The target is monomethylamine corrinoid protein 2 (mtmC2) from Methanosarcina mazei. The site is a stretch of helices and neighboring loops that mixes hydrophobic and charged side chains, and the binder is an antibody Fv. Nothing here has been assayed: the structures and all effects on binding are computed.

Target: MTNTEIFNKLTNAIVTQDIAGCAKLTQEALDAGISPLDIITKGLSPGMKIIGDKFEAAEIFLPQIMMSGKAMSSAMEILTPELEKTKVEGEEGTGLAITFVAEGDIHDIGHRLVTTMLGANGFDILDLGVDVLNETVIEEAAKRKGQKIILVGSALMTTSMLGQKDLMDRLREENLRDSVKCMFGGAPVSDKWIDEIGADATAENAAEAAKVALNVMK

Starting Fv: VH: QVQLVESGGGVVQPGRSLRLSCAASGFTFSSYVMHWVRQAPGKGLEWVAIISEHGDYKFSVDSVKGRFTISRDNSKNTLFLQMNSLRAEDTAVYYCARYYDWSAAFDVWGQGTTVTVSS VL: QSVLTQPPSVSAAPGQKVTISCSGSSSNIGKNYVYWYQQLPGTAPKLLIYDNNKRPSGIPDRFSGSKSGTSTTLGITGLQTGDEADYYCQSYDSSLSAYVFGGGTKLTVL

Folding the sequences together gives this model.
Amino acid sequence: MTNTEIFNKLTNAIVTQDIAGCAKLTQEALDAGISPLDIITKGLSPGMKIIGDKFEAAEIFLPQIMMSGKAMSSAMEILTPELEKTKVEGEEGTGLAITFVAEGDIHDIGHRLVTTMLGANGFDILDLGVDVLNETVIEEAAKRKGQKIILVGSALMTTSMLGQKDLMDRLREENLRDSVKCMFGGAPVSDKWIDEIGADATAENAAEAAKVALNVMK
Amino acid sequence: QVQLVESGGGVVQPGRSLRLSCAASGFTFSSYVMHWVRQAPGKGLEWVAIISEHGDYKFSVDSVKGRFTISRDNSKNTLFLQMNSLRAEDTAVYYCARYYDWSAAFDVWGQGTTVTVSS
Amino acid sequence: QSVLTQPPSVSAAPGQKVTISCSGSSSNIGKNYVYWYQQLPGTAPKLLIYDNNKRPSGIPDRFSGSKSGTSTTLGITGLQTGDEADYYCQSYDSSLSAYVFGGGTKLTVL
């Protein structure tokens, strides 16, 4: 079976909520020598993109997208340990990514994918999870003042997006703004919003997020 | 202490309506997907409806689609089921259930509230 | 009838082992995780097994789950009289777009 055939099957397993098939295909891809990053970017992520687009278009509904997310999660349980092995090559200078989903927002499908892509692109990761208070983000940044840090926040809802402004204001109040780079994403987040709150960047998807974060940290 | 408490059940005639409530306590209610599951007398469990954490997305089983509406008020930690055009086959104990994170399991259940639809 | 098929009842003596079967199809158990619930008489269901074979905190290891193909099995060893209950399997069915349960199995401990 060619790598393209494996990637197409992984994509289809996500789109059809085939949790058992997705986990099996992920292990088969690893056993075939396909890199964990390629499995994610060429097989799994395209499936999540398709299912997200279908959900937005009302072609599928809440149970299907949650089960596709479960399929992704089962694959990530296999892949995350393998990705961590590749980081031991010792590349320095990328920095620490502190990743989180904003307070009042617990949707973590995109968050876990963004976090994985950042780690796969050489960032050290501090994953704070979902429904994260701005105070927690500030505390973790303050503990590590002097390190090369990017804050990577996700929001799916307008109310969560407003918390991004509060975070930026508090970083300035705490004299931490110049200690960190700040990138925010999610469906309601725009370039105009990033400029308005004085953050550093945004990205439209997880693969772009990793590229943008690398560029911002230069 | 994590707890779910249903209320609003009763005896009604076919074609009438009822609204069930489920009061949540002991956890951050707005962080969880919630469900309704029912159990007809002497029968097994049947899933009825799902609602996302903030109520933006809802879905229900075909047999109640168009008649039952799941909703929530996160400011009051309360889940609802509006049941319209009730039929005899809707007679059941109705449970609200918490959906635990990515394990996709119904990990916390209320005690149930009984709905009887009879003429 | 129930989408997932369970025997209506099983029985065994205290201290023995029992298994409860649950059969589905390629659209549910064949591609999705399986869950098991215990319902003691007059009470709400309680989660016993999630993700095919995992136990929540507080569930003793004498309860076990397994899955093969389109079927799943709940195993109970060291039976106690307090295990007398109805047991339900559950999965998600992609063709129905629904969470589906078995019809339930009544366990009697003799």
């Amino acid at each position: 079976m060619t790598n393209t055939e494996i990637f197409n099957k992984l994509t289809n397993a996500i789109v059809t909520q085939d949790i058992a098939g997705c986990a099996k295909l992920t292990q088969e891809a690893l056993d075939a020598g396909i890199s964990p990053l390629d499995i994610i970017t060429k097989g799994l992520s395209p499936g999540m993109k398709i299912i997200g687009d279908k959900f937005e278009a009302a072609e599928i509904f809440l149970p299907q997208i949650m089960m596709s997310g479960k399929a992704m999660s089962s694959a990530m349980e296999i892949l995350t340990p393998e990705l961590e092995k590749t980081k031991v090559e010792g590349e320095e200078g990328t920095g620490l990514a502190i990743t989180f989903v904003a307070e009042g927002d617990i949707h973590d499908i995109g968050h876990r994918l963004v976090t994985t892509m950042l780690g796969a692109n050489g960032f050290d990761i501090l994953d704070l999870g979902v429904d994260v208070l701005n105070e927690t983000v500030i505390e973790e940044a303050a503990k590590r003042k002097g390190q090369k840090i990017i804050l990577v926040g996700s929001a799916l809802m307008t109310t969560s997006m407003l918390g991004q402004k509060d975070l930026m204001d508090r970083l300035r109040e705490e004299n931490l703004r110049d200690s960190v780079k700040c990138m925010f994403g999610g469906a309601p987040v725009s370039d105009k919003w990033i400029d308005e709150i004085g953050a550093d960047a945004t990205a439209e998807n997880a693969a772009e997020a990793a590229k943008v974060a690398l560029n911002v940290m230069k | 202490q994590v707890q779910l408490v249903e209320s609003g059940g009763g005896v009604v005639q076919p074609g009438r309506s009822l609204r069930l409530s489920c009061a949540a306590s002991g956890f951050t209610f707005s962080s969880y997907v919630m469900h309704w599951v029912r159990q007809a007398p002497g029968k097994g469990l049947e899933w009825v409806a799902i609602i996302s954490e903030h109520g933006d997305y809802k879905f229900s089983v075909d047999s109640v689609k168009g008649r039952f509406t799941i909703s929530r008020d996160n400011s009051k930690n309360t889940l609802f089921l509006q049941m319209n055009s009730l039929r005899a086959e809707d007679t059941a104990v109705y449970y609200c259930a918490r959906y635990y994170d990515w394990s996709a399991a119904f990990d916390v259940w209320g005690q149930g509230t009984t709905v009887t639809v009879s003429s | 009838q129930s989408v997932l098929t369970q025997p209506p009842s099983v029985s065994a003596a205290p201290g023995q082992k029992v298994t409860i079967s649950c059969s589905g199809s390629s659209s549910n158990i064949g591609k999705n995780y399986v869950y098991w619930y215990q319902q003691l008489p007059g009470t709400a269901p309680k989660l016993l097994i999630y993700d095919n074979n995992k136990r929540p905190s507080g569930i003793p290891d004498r309860f076990s789950g397994s899955k093969s193909g389109t079927s799943t099995t709940l195993g109970i060893t060291g039976l106690q009289t307090g295990d007398e209950a109805d047991y339900y399997c559950q999965s998600y069915d992609s063709s129905l777009s629904a969470y589906v349960f078995g019809g339930g199995t009544k366990l009697t401990v003799l």

Numbering is sequential along each chain, with no antibody scheme. Binder residues carry a VH or VL label, and unlabeled residues are the target's.

At the start, both chains cover a hydrophobic patch made of Phe55, Phe61, Leu62, Pro63, Met66 and Met67. CDR-H2 also reaches the loop around Gly104, CDR-L1 lies along Thr16 to Ala20, and VL Asp51 pairs with Lys70.

## Round 1: VH F59I + VH W102E

Relative to the starting baseline, VH F59I + VH W102E is predicted to disfavor complex formation. VH Phe59 normally rests on Phe61 and Pro63, while VH Trp102 lies against Asp108 and Arg112 and makes a backbone hydrogen bond to Lys70. The variant can't be placed reliably, so there are no new contacts to read, and neither edit can be blamed alone. Both are dropped.

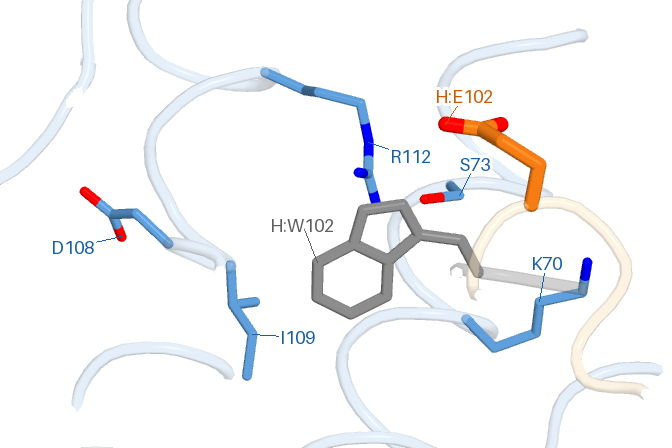
VH W102E near Lys70, Asp108 and Arg112, with the old side chain gray, the new one orange and target residues blue. Throughout, dashed lines are the polar contacts of just the one model drawn; a bond that most other predictions lack is treated as absent in the text.

## Round 2: VH F59T + VL G30F

Per the modelling, VH F59T + VL G30F appears to compromise binding. Threonine offers Phe61 and Pro63 much less surface than a ring does, and VL Gly30, which only grazes Ala20, acquires a bulky side chain. Either could be responsible, but without a trustworthy pose that is only inference. The baseline stays.

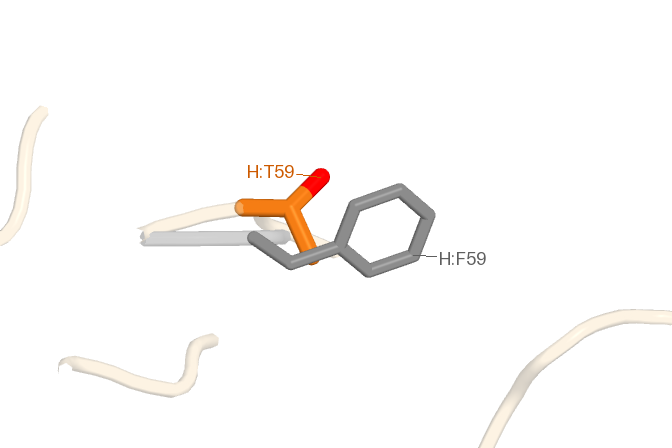
VH F59T, with the old binder laid onto the new pose.

## Round 3: VH W102D

Basically, VH W102D pushes predicted binding sharply upward. This CDR-H3 position keeps its backbone hydrogen bond to Lys70 and gives up the packing against Asp108 and Arg112. The pose shifts, and VH His54 comes to rest on Asp131.

My reading is that removing the big indole lets the Fv settle better, and that a short acid suits the neighborhood of Lys70 and Arg112. Glutamate also removes the indole in round 1, so either its extra length or the accompanying edit presumably matters. VH W102D joins the baseline.

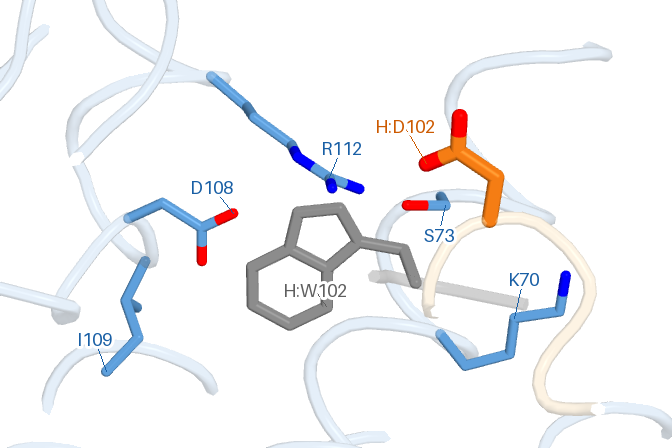
VH W102D with Lys70, Ser73, Asp108, Ile109 and Arg112.

## Round 4: VH I50M + VL N32Y

Against the new baseline, VH I50M + VL N32Y seems to strongly disfavor the computed complex. VH Ile50 in CDR-H2 sits on Leu62, Pro63 and Met66, whereas VL Asn32 just brushes Gln17 and Ile19. Longer side chains might crowd either spot, but there is no dependable pose to check that against. Neither edit is kept.

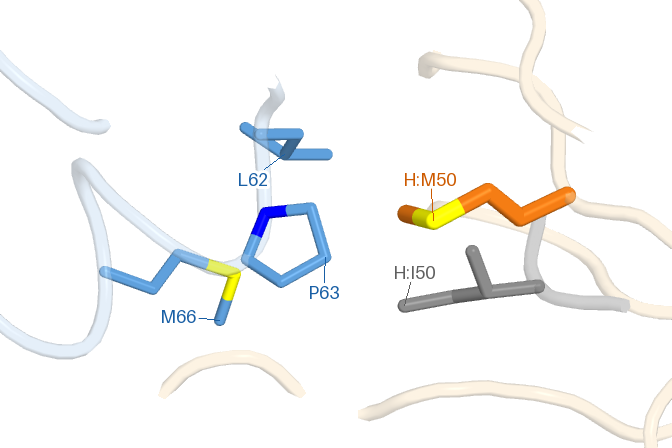
VH I50M with Leu62, Pro63 and Met66.

## Round 5: VH Y99M + VL N32G

Going by the prediction, VH Y99M + VL N32G appears to be neutral. VH Tyr99 presses on Met66, which the methionine hardly reaches, and VL Gly32 retains only a faint touch on Ile19.

Elsewhere, VH Ser52 gains a hydrogen bond to Asp105, but VH Glu53 ends up near that same acid. VH His54 also loses Asp131, and VL Tyr99 loses Pro63. The changes plausibly cancel, and the baseline stays.

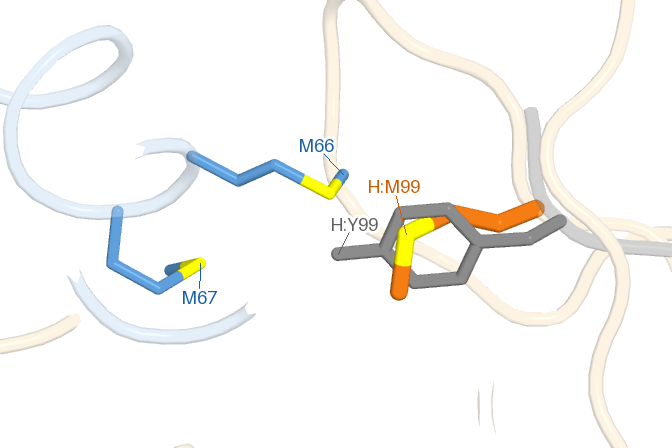
VH Y99M beside Met66 and Met67.

## Round 6: VH I50Y + VH F59S

In short, VH I50Y + VH F59S sends predicted binding steeply downward. Both original residues sit on the hydrophobic patch and share Pro63. Tyrosine may be too large for the first position and serine too small and polar for the second, though the pose is too uncertain to say. The pair is dropped.

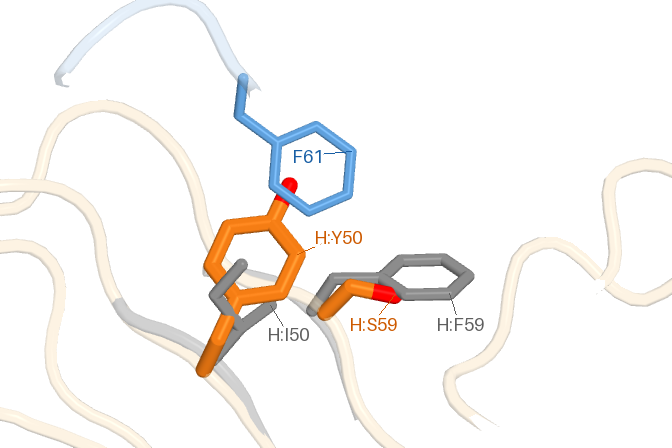
VH I50Y + VH F59S near Phe61, with the old binder laid onto the new pose.

## Round 7: VH I50V + VH E53F

Relative to the baseline, VH I50V + VH E53F is predicted to favor complex formation. VH Val50 holds on to Leu62 and Met66 but releases Pro63, and VH Phe53 packs against Ile106, which the glutamate only skims. VL Lys54 gains a salt bridge to Glu77, while VL Tyr99 comes off Pro63.

Trading an acid for a ring makes sense beside a loop carrying both Asp105 and Ile106, but neither edit is tested alone. Both go into the baseline.

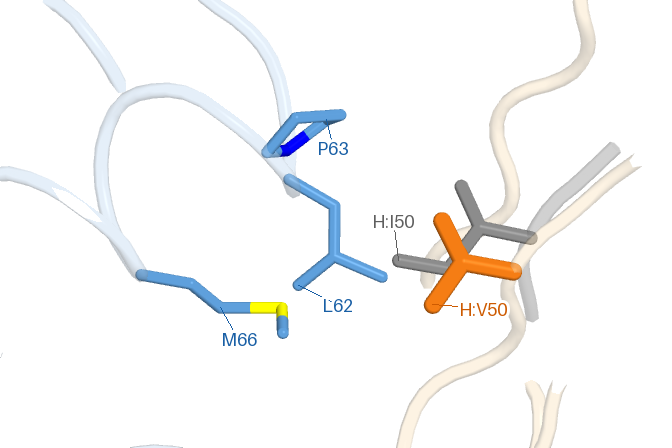
VH I50V with Leu62, Pro63 and Met66.

## Round 8: VL Y99F

Per the calculation, VL Y99F appears to make no real difference to binding. Either ring at this CDR-L3 position lies on Met67, which suggests the hydroxyl is dispensable. New contacts turn up elsewhere, including VH Phe53 with Val130 and VH His54 with Glu103, without a clear benefit. The edit isn't kept.

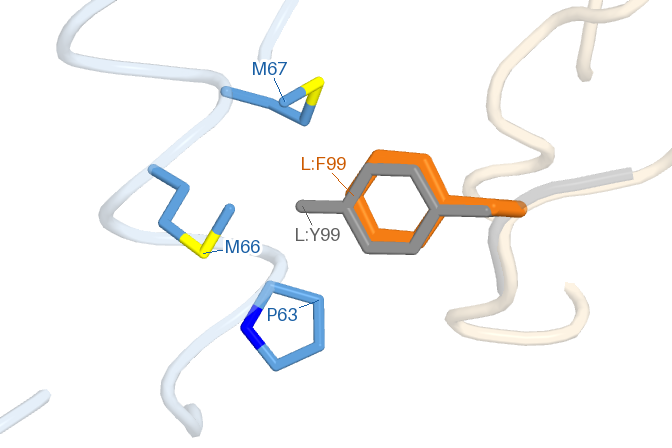
VL Y99F with Pro63, Met66 and Met67.

## Round 9: VL Y99M

Put simply, VL Y99M pushes expected binding downward. Where tyrosine sits against Met67, methionine makes only glancing contact with Met66 and Met67. VL Lys31 also loses its hydrogen bond to the Thr16 backbone, although CDR-H2 gains hydrogen bonds to Asp105. A flexible chain probably fills this space less well than a flat ring. The baseline stays.

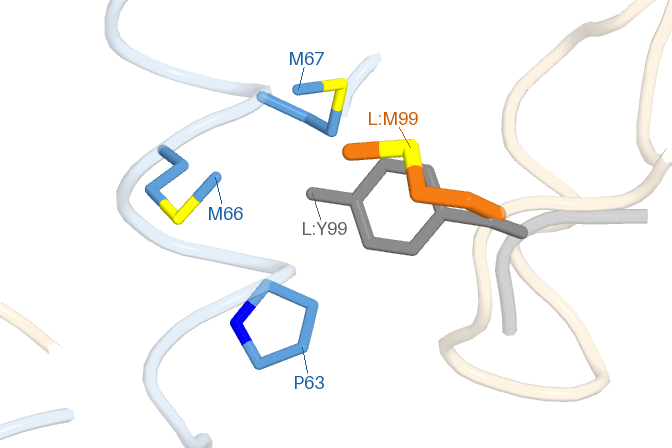
VL Y99M with Pro63, Met66 and Met67.

## Round 10: VH Y57F

Compared with the baseline, VH Y57F seems to leave modelled complex formation unaffected. Both versions of this CDR-H2 residue contact Phe55, Leu62, Ile106 and Met157, so the ring likely does the work. VH Phe53 and VH Asp101 pick up His107, while the bond from VL Lys31 to Thr16 goes. Tyrosine is retained.

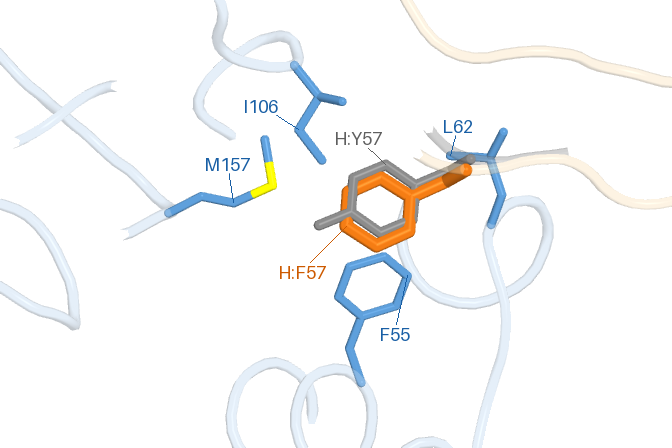
VH Y57F among Phe55, Leu62, Ile106 and Met157.

## Round 11: VL Y99W

Per the prediction, VL Y99W appears to boost binding. The baseline tyrosine rests only on Met67, while tryptophan spans Pro63, Met66 and Met67. VH Ser52 and VH Phe53 also engage Asp105.

Similar Asp105 contacts accompany the methionine variant, so broader coverage of the patch is the likelier explanation. It also fits the predicted order here: methionine lowest, phenylalanine level with tyrosine, and tryptophan highest. The edit is carried forward.

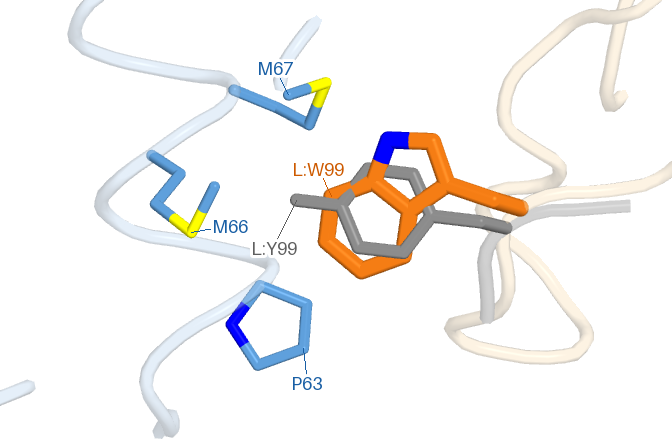
VL Y99W with Pro63, Met66 and Met67.

## Round 12: VH S103D

Basically, VH S103D moves predicted binding neither up nor down. The serine in CDR-H3 only grazes Lys70, and so does the aspartate. No salt bridge forms, perhaps because the geometry is poor or because VL Asp51 already pairs with that lysine. The baseline stays.

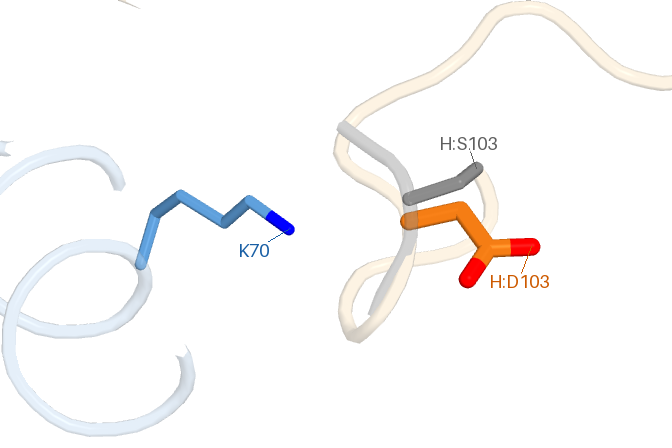
VH S103D beside Lys70.

## Round 13: VL D51E

Relative to the baseline, VL D51E is expected to leave complex formation about the same. The salt bridge from CDR-L2 to Lys70 survives, though the longer acid comes close to the like-charged Glu77. VH Phe53 trades Asp105 for Ile106, His107 and Val130, while VH Ser30 loses Asp131 and VH Val33 loses Met66. Either acid apparently serves, and aspartate stays.

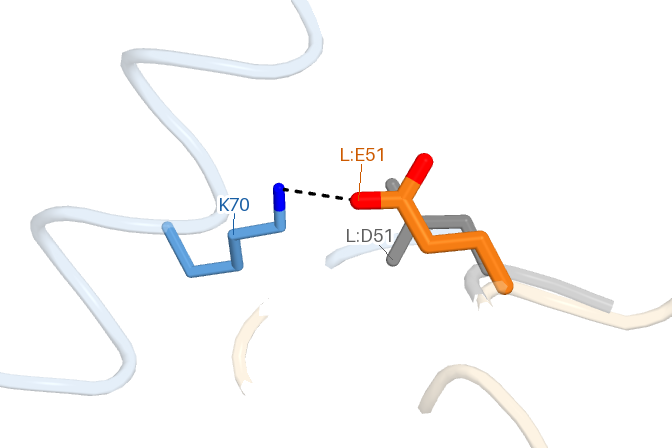
VL D51E beside Lys70.

## Round 14: VH F59I + VL Y33H

Per the modelling, VH F59I + VL Y33H appears to be neutral. VH Ile59 keeps the contacts with Phe61 and Pro63. VL Tyr33 touches Ile19, Ala20, Lys70 and Ser74, whereas histidine keeps only Ile19, and the contacts don't explain why that costs so little.

Seeing isoleucine tolerated casts some suspicion on the glutamate in round 1, but the baseline and partner edit both differ. Neither edit is adopted.

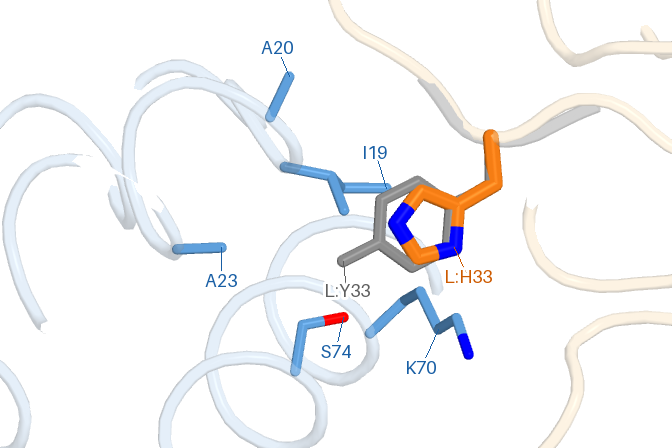
VL Y33H with Ile19, Ala20, Ala23, Lys70 and Ser74.

## The best design and what the target wants

The top variant carries VH I50V + VH E53F + VH W102D + VL Y99W. It is predicted to bind far better than the start, with moderate confidence in the modelled interface.

Final Fv: VH: QVQLVESGGGVVQPGRSLRLSCAASGFTFSSYVMHWVRQAPGKGLEWVAVISFHGDYKFSVDSVKGRFTISRDNSKNTLFLQMNSLRAEDTAVYYCARYYDDSAAFDVWGQGTTVTVSS VL: QSVLTQPPSVSAAPGQKVTISCSGSSSNIGKNYVYWYQQLPGTAPKLLIYDNNKRPSGIPDRFSGSKSGTSTTLGITGLQTGDEADYYCQSYDSSLSAWVFGGGTKLTVL

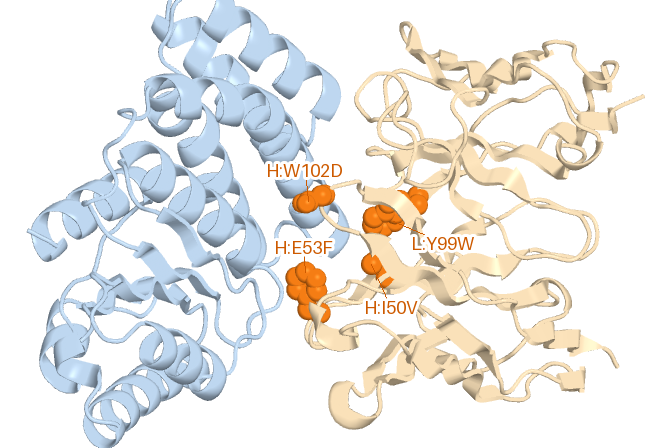
The whole final complex, with the target pale blue, the binder pale orange and side chains that differ from the start as orange spheres.

The predictions favor well-fitted hydrophobic cover over the patch from Phe55 to Met67. That means a broad aromatic at VL 99, with tryptophan the best tried, a ring at VH 57, a compact branched residue at VH 50 and a sizable hydrophobe at VH 59.

Around the patch, they favor aspartate at VH 102, which pairs with Arg112 in the final model, and accept either acid at VL 51 opposite Lys70. Phenylalanine at VH 53, facing the Asp105 loop, is supported only together with VH Val50.

They argue against tryptophan at VH 102 and methionine at VL 99. Longer or bulkier residues at VH 50 and small polar ones at VH 59 also look worth avoiding, though that evidence comes entirely from paired edits.